# Minibinder replacements against a peptidyl-prolyl cis-trans isomerase

The target is a peptidyl-prolyl cis-trans isomerase from the Bacteroidota/Chlorobiota group.

Target sequence: MKKLTLFLLFATFVLIACRTSKVEKEEKWITTPSGLQFRDIIEGKGEMPKPRQKVTINFIMKLEDGTVIEDTYKSGIPMSFVLGNKDAIEGLEEGVATMRVGGRRVLMVPPELGFGGHSYRGIPPNSKLIIEVELMKIE

Starting binder sequence: MSRAERYLRRFFRDVLEDEREAEENGESVAEAEARLYSRFLDLERAFDADDDDDDDDDARRQVRQLRSMLYIFPYKSFIRRLRRLRRRLQ

Modelled complex:
Amino acid sequence: MKKLTLFLLFATFVLIACRTSKVEKEEKWITTPSGLQFRDIIEGKGEMPKPRQKVTINFIMKLEDGTVIEDTYKSGIPMSFVLGNKDAIEGLEEGVATMRVGGRRVLMVPPELGFGGHSYRGIPPNSKLIIEVELMKIE
Amino acid sequence: MSRAERYLRRFFRDVLEDEREAEENGESVAEAEARLYSRFLDLERAFDADDDDDDDDDARRQVRQLRSMLYIFPYKSFIRRLRRLRRRLQ
């Protein structure tokens, strides 16, 4: 009697844990009013940048077909720019603006927030960009 | 001055001259960007063909930096940053 009851409770707990695990794998994509989509891989625990602060990032930029365009982890040189100065492509500036230091995020950048309708250095016209970005520090 | 530094200084000069001429001639942004890209490819080829790379790690690092800049900074932003970078290399 007691051993059977314990087995049923354990089996029920395992089934609940499996369902919880499936829910945890659910995509947590956010679409902003601009059409930028993003999903956090790691939420940062540090500061969030303010306008006109200099941010330093690592990134991997890909096309939709998986072609890697640029990878700062391989080059060994993180990139820096001043946030809110209209320096970087719009999708990257928007995507970084709500990160915290130590965060990693995937951006799905529509062409109008990237390089638009013309070809540039092997990027076809009207390309969606997939950018994995890590916010390294704020100065 | 190293050969690598000379390639970089030539790249800065030529790109900024192209930008001035493109503005004077009413050249489209697409044409200006294509020319910038072509000049950067020439710079990369010059560095790849030159096996005398033991004396200028800073120049090779700057070429890698320029590559990343090309993919996140639109044309006008890239030119503005290039002007600032050139001033620091005086």

Every outcome here is computed from predicted structures, and nothing is measured.

## R64->L and P74->I

In the starting design, binder R64 in helix 3 lies against target S75 and I77 and hydrogen-bonds to the S75 backbone. Binder loop residue P74 rests on target A88 and I89. Replacing both is predicted to be very harmful. No reliable bound arrangement emerges, perhaps because a hydrogen bond and proline's rigidity are lost together. The starting design remains the current lead.

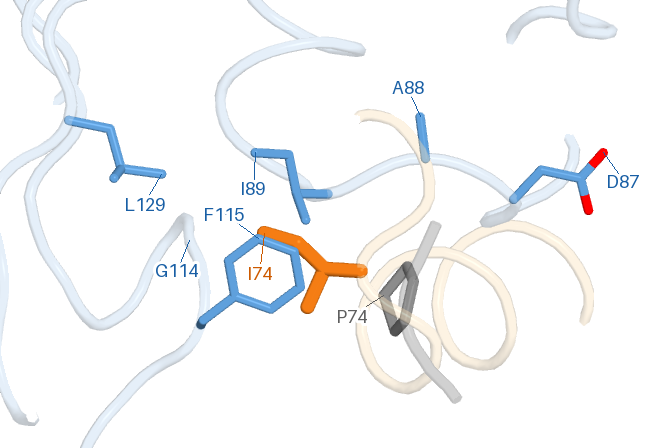
P74->I is shown with the old side chain gray, the new one orange, and target residues including D87, A88 and I89 blue. In every panel, a dashed line is a polar contact in that particular model; some don't hold up in repeat predictions, and the text doesn't count them.

## A30->S, E33->M, F40->Q and Y71->H

On binder helix 2, A30 and E33 contact target H118, E33 also meets target Y120, and F40 grazes target R121. Binder Y71 in helix 3 nestles among target M61, I69, E70, R121 and I123, hydrogen-bonding to R121. The set is predicted to be very harmful. The binder shifts position: S30 and M33 reach target F115, Q40 has no lasting partner, and H71 retains only target R121. The smaller histidine probably cannot fill tyrosine's largely hydrophobic site, although its effect is not isolated.

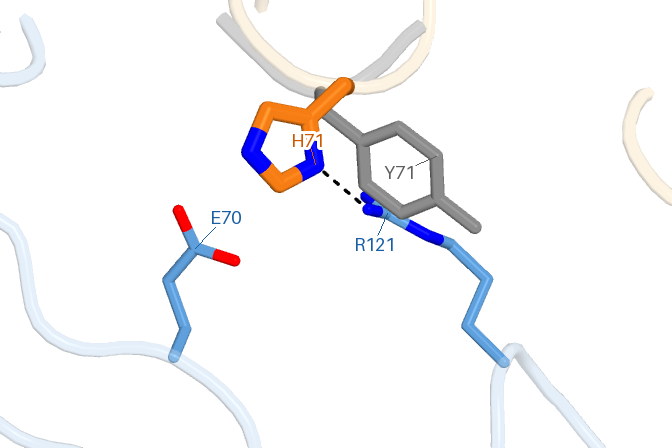
Y71->H is shown with target E70 and R121.

## A30->P, E33->R, L41->D and R64->L

Binder A30 touches target H118, E33 meets target H118 and Y120, and R64 lies on target S75 and I77. L41, in binder helix 2, has no consistent partner. These replacements are predicted to be helpful, and the candidate becomes the current lead.

D41 forms a salt bridge with target R121, while R33 and L64 keep their predecessors' neighbors and P30 makes no lasting contact. Placing an acid opposite the target's arginine plausibly contributes, but no replacement can be credited alone.

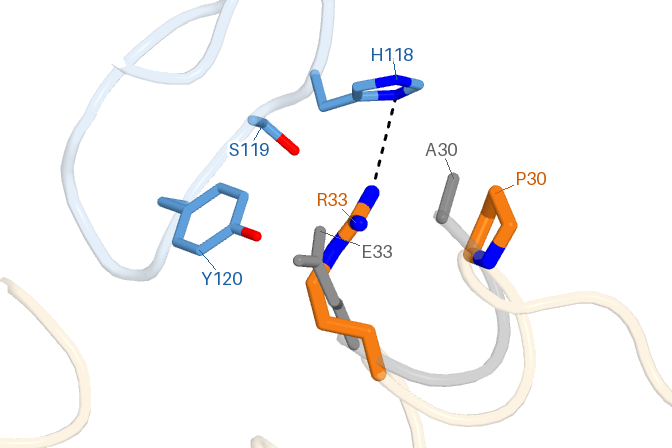
E33->R and A30->P appear with target H118, S119 and Y120.

## Y37->L, R67->H, L70->D and R80->H

In the current lead, Y37 rests on target Y120, and L70 brushes target F115, Y120 and R121. Binder R67 and R80 form salt bridges with target E70 and D87, respectively. The predicted effect is very harmful, and the binder cannot be placed with confidence. Histidine is mostly neutral, so the loss of both salt bridges is a likely contributor.

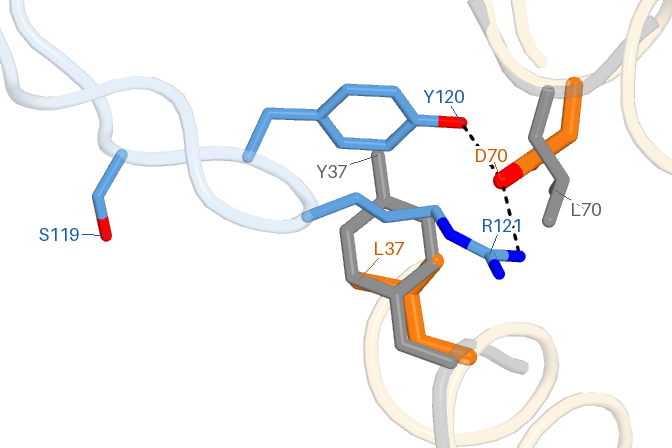
L70->D and Y37->L appear with target S119, Y120 and R121.

## Q65->K and P74->I

Binder Q65 in helix 3 only skims target I77 and M79, while P74 sits on target A88 and I89. This pair is predicted to be helpful, and both replacements join the current lead.

K65 lies against target I77, and I74 contacts target D87, with a hydrogen bond between their backbones. Unlike proline, isoleucine has a backbone NH to donate, which may explain part of the gain. The lead now holds both L64 and I74, which together were predicted to harm the starting design, so their effect appears to depend on the surrounding sequence.

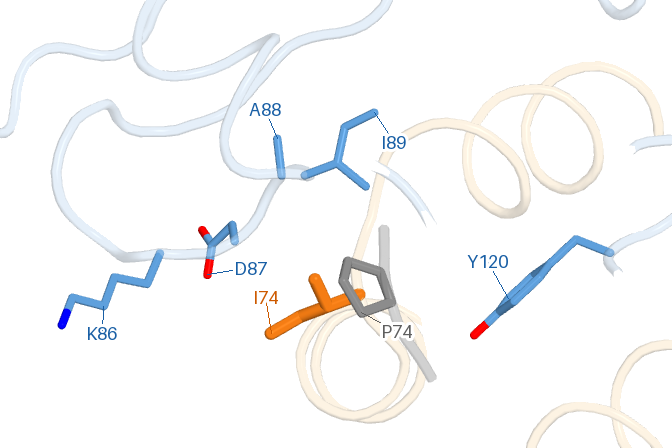
P74->I is shown with target K86, D87, A88 and I89.

## S38->A and S77->A

Binder S38 in helix 2 has no regular target contact, whereas S77 in helix 4 touches target D87. The replacements are predicted to be harmless, leaving the current lead in place. A38 stays out of contact and A77 still meets D87, suggesting that neither hydroxyl is needed.

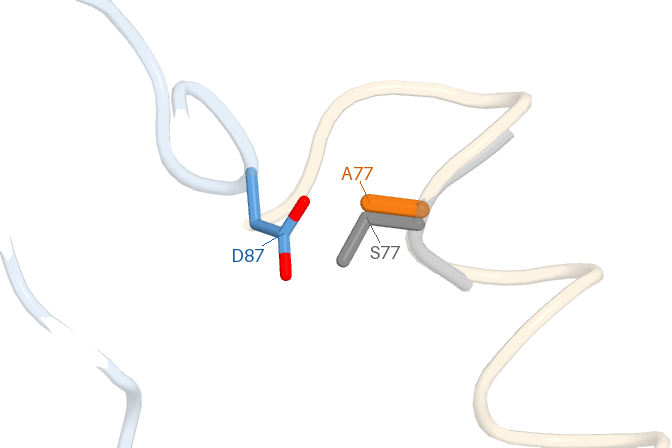
S77->A is shown with target D87.

## Y37->A and L70->V

Binder Y37 leans on target Y120 and R121, and L70 grazes target F115 and R121. The change is predicted to be harmless but offers no clear gain and is not kept. A37 retains both neighbors, while the V70 backbone hydrogen-bonds to target Y120, which binder Y71 now also touches. The ring at position 37 seems dispensable here.

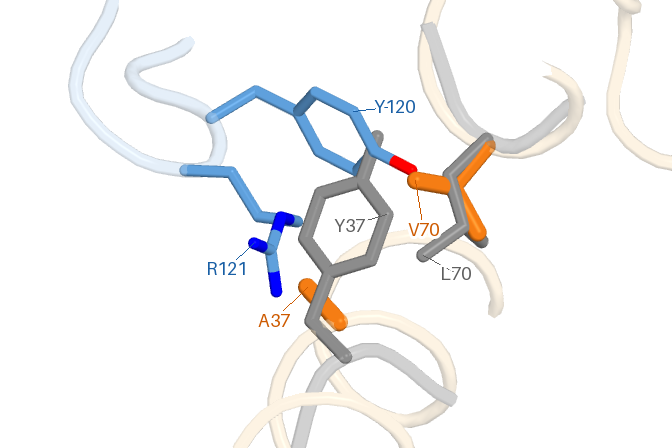
Y37->A and L70->V appear with target Y120 and R121.

## K65->E, R67->G, S68->V and F73->H

Binder K65 touches target I77, and R67 pairs with target E70. Binder S68 hydrogen-bonds to that same glutamate and contacts target F59 and M79, while loop residue F73 lies on target F81, D87 and A88. Together the replacements are predicted to be very harmful, yielding no dependable complex. Removing the side chains that bond to E70 could be responsible, and glycine may also destabilize helix 3.

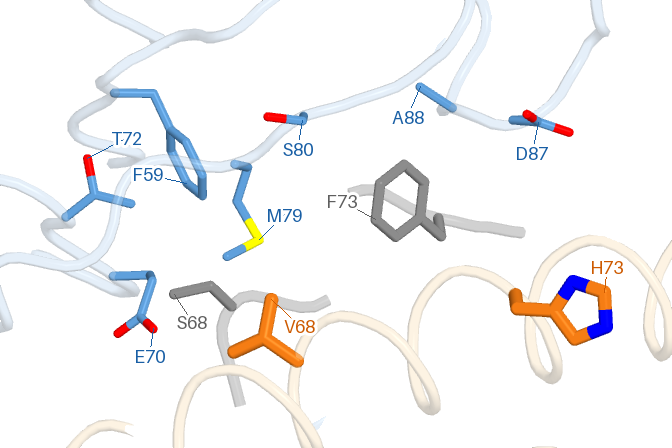
S68->V and F73->H appear with target residues including F59, E70, M79 and D87.

## D48->A and S77->A

Binder D48 in helix 2 lacks a stable partner, and S77 rests against target D87. Alanine at both positions is predicted to be harmless, and the current lead stands. Their contacts are unchanged, consistent with position 48 lying outside the interface and a small side chain sufficing at 77.

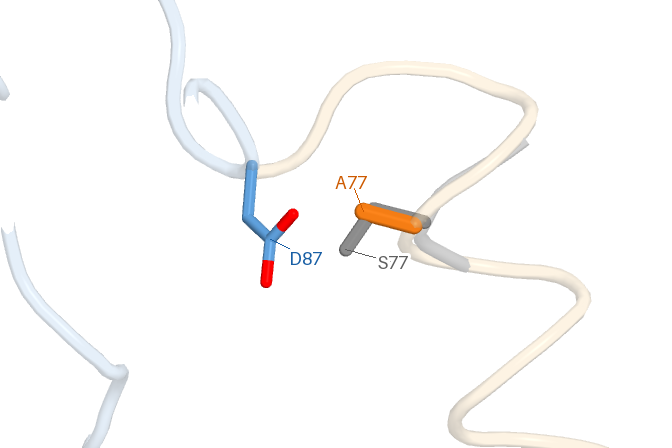
Target D87 is drawn with S77->A.

## R33->L and S77->K

Binder R33 lies against target Y120, and S77 against target D87. This pair is predicted to be very harmful. No convincing binding mode remains, even though lysine might be expected to suit a nearby aspartate. Its length may crowd the site, or leucine may substitute poorly for arginine; the contacts do not settle which.

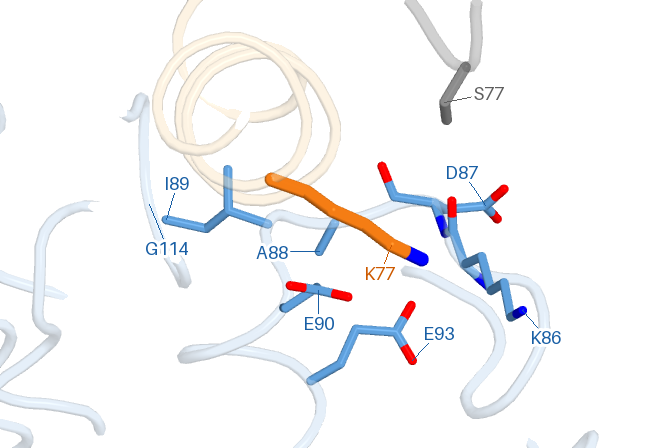
S77->K is shown with target residues including K86, D87, E90 and E93.

## R33->S, Y37->F, R67->F and S77->A

Binder R33 and Y37 meet target Y120, with Y37 also reaching target R121. Binder R67 pairs with target E70, and S77 touches target D87. The combination is predicted to be very harmful, leaving the binder's placement uncertain. Because A77 is tolerated in other candidates, suspicion falls mainly on the lost arginines, particularly the salt bridge to E70.

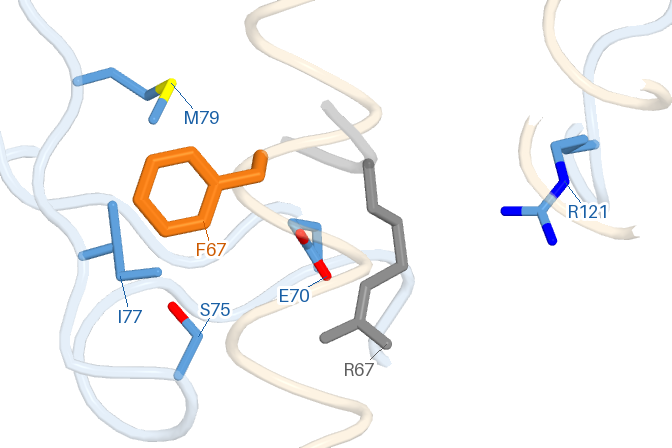
R67->F is shown with target E70, S75, I77, M79 and R121.

## Y37->A and F40->M

Binder Y37 contacts target Y120 and R121, and F40 also rests on that arginine. Removing both rings is predicted to be harmless, though the candidate is not adopted. A37 and M40 keep the same partners, so this stretch of helix 2 apparently does not require aromatic side chains.

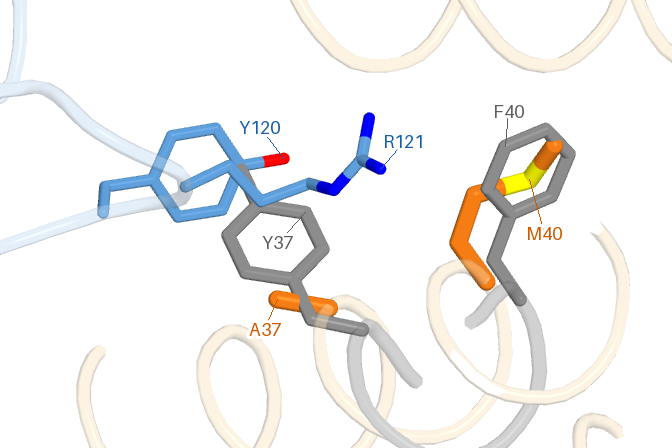
Y37->A and F40->M appear with target Y120 and R121.

## L64->Y and M69->V

In binder helix 3, L64 touches target S75 and M69 skims target M79. The replacements are predicted to be harmful. Y64 adds contact with target I77 and V69 remains marginal, but binder S68 packs less against target E70, and binder R81 loses its salt bridge to target D87. Those indirect losses may outweigh the added contacts.

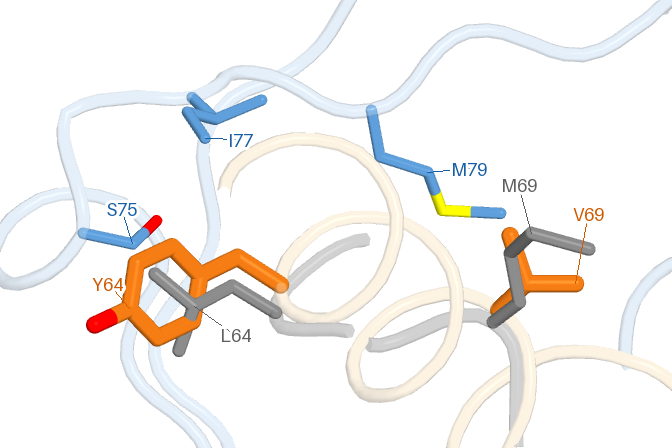
L64->Y and M69->V appear with target S75, I77 and M79.

## R33->Q and L70->S

Binder R33 rests on target Y120, while L70 lightly touches target F115 and R121. Here the predicted effect is harmful. Q33 gains a hydrogen bond to Y120 and S70 stays peripheral, but binder R67 now sits close to target R121. Repulsion between these positive charges could offset the new bond.

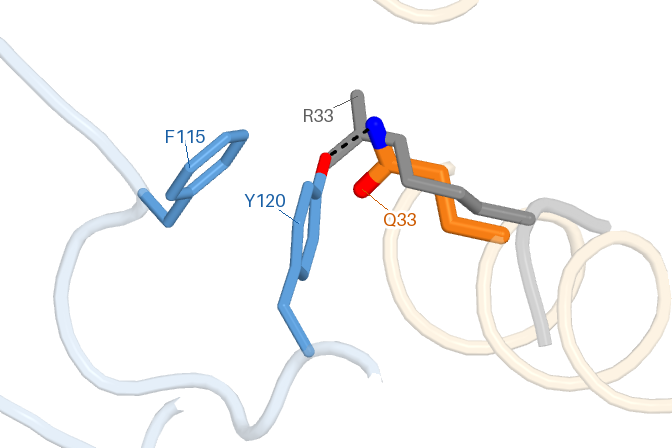
R33->Q is shown with target F115 and Y120.

## R33->F and I74->W

Binder R33 contacts target Y120, and I74 meets target D87 through packing and a backbone hydrogen bond. Introducing the two aromatic residues is predicted to be harmful. F33 still touches Y120, and W74 keeps the bond while extending to target A88 and I89, although binder S68 loses target F59. The contacts do not clearly explain the decline.

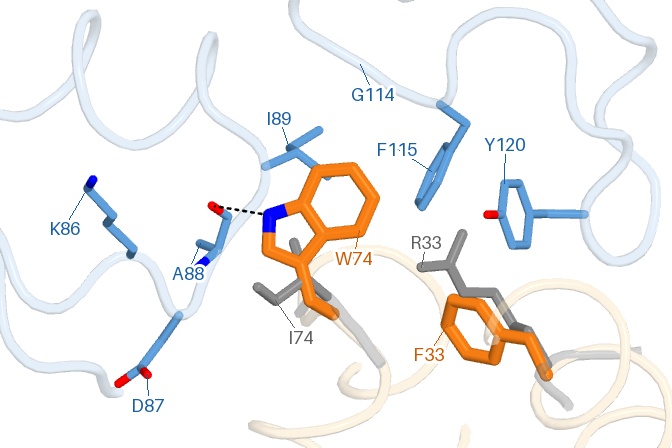
I74->W and R33->F appear with target residues including D87, A88, I89 and Y120.

## Y37->F, E44->H, R61->Q and Y71->W

Binder Y37 lies on target Y120 and R121, E44 forms a salt bridge with that arginine, and R61 touches target I77. Binder Y71 occupies the site lined by target M61, I69, E70, R121 and I123. These replacements are predicted to be very harmful, and no trustworthy complex results. Tryptophan may fit the tyrosine site poorly, and histidine removes an acid facing R121, but the effects cannot be separated.

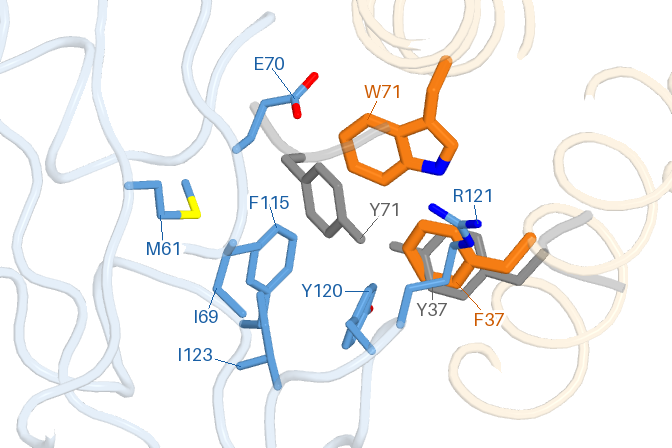
Y71->W and Y37->F appear with target residues including M61, I69, Y120, R121 and I123.

## P30->G, R61->L, S68->A and R81->A

Binder P30 touches target H118, R61 meets target I77, and S68 hydrogen-bonds to target E70. In binder helix 4, R81 engages the target's S80 backbone, F81 and D87. The set is predicted to be very harmful, with no well-defined bound position. The alanines can form neither the side-chain hydrogen bonds nor the salt bridge to D87, which may account for the result.

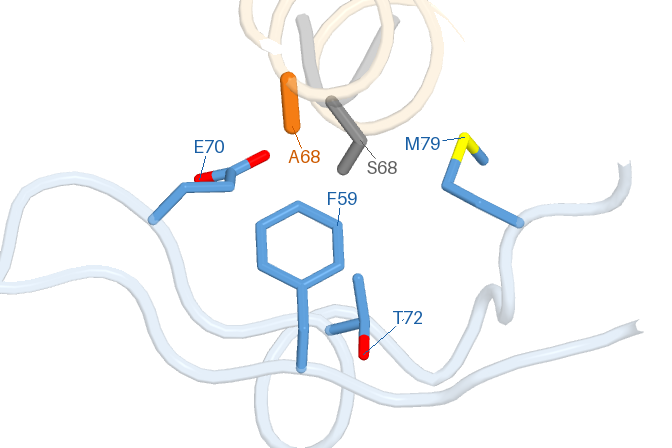
S68->A is shown with target F59, E70, T72 and M79.

## The design with A30->P, E33->R, L41->D, R64->L, Q65->K and P74->I

The best design overall carries these six replacements, from the third and fifth candidates. It is predicted to bind better than the starting design, and its interface is modelled with confidence.

Final binder sequence: MSRAERYLRRFFRDVLEDEREAEENGESVPEARARLYSRFDDLERAFDADDDDDDDDDARRQVLKLRSMLYIFIYKSFIRRLRRLRRRLQ

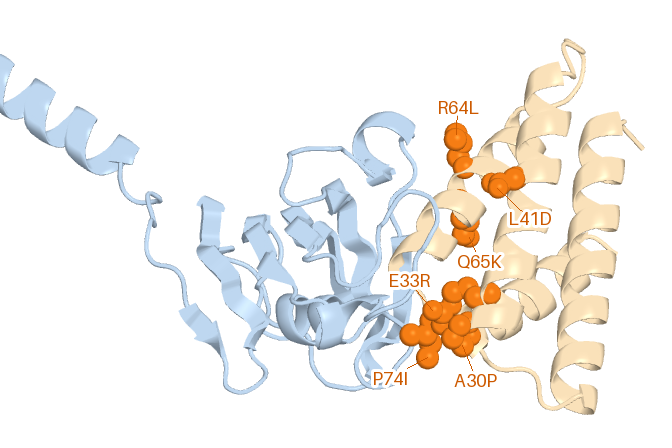
The final complex shows the target in pale blue, the binder in pale orange, and side chains that differ from the start as orange spheres.

The predictions favor an interface centered on the end of binder helix 3 and the following loop. Tyrosine at 71 combines packing on target M61, I69 and I123 with hydrogen bonds to target R121. Hydrophobic I72 and F73 of the binder cover target F59, M79, L92 and F81, while isoleucine at 74 offers a backbone NH toward target D87.

Around this center, the predictions favor complementary polar groups: binder R67 and a small hydroxyl at 68 for target E70, binder R80 and R81 for target D87, and acids at 41 and 44 for target R121. Long basic side chains at binder positions 61 and 65 lie along target I77. Arginine also appears preferred at 33, since every candidate replacing it fares worse.

Binder positions 37, 38, 48 and 77 tolerate alanine. Changes to avoid, by prediction, are those that strip the polar partners of target E70, D87 or R121, exchange binder Y71 for histidine or tryptophan, or add bulk at 64, 74 or 77. Each preference is inferred from replacements made in combination.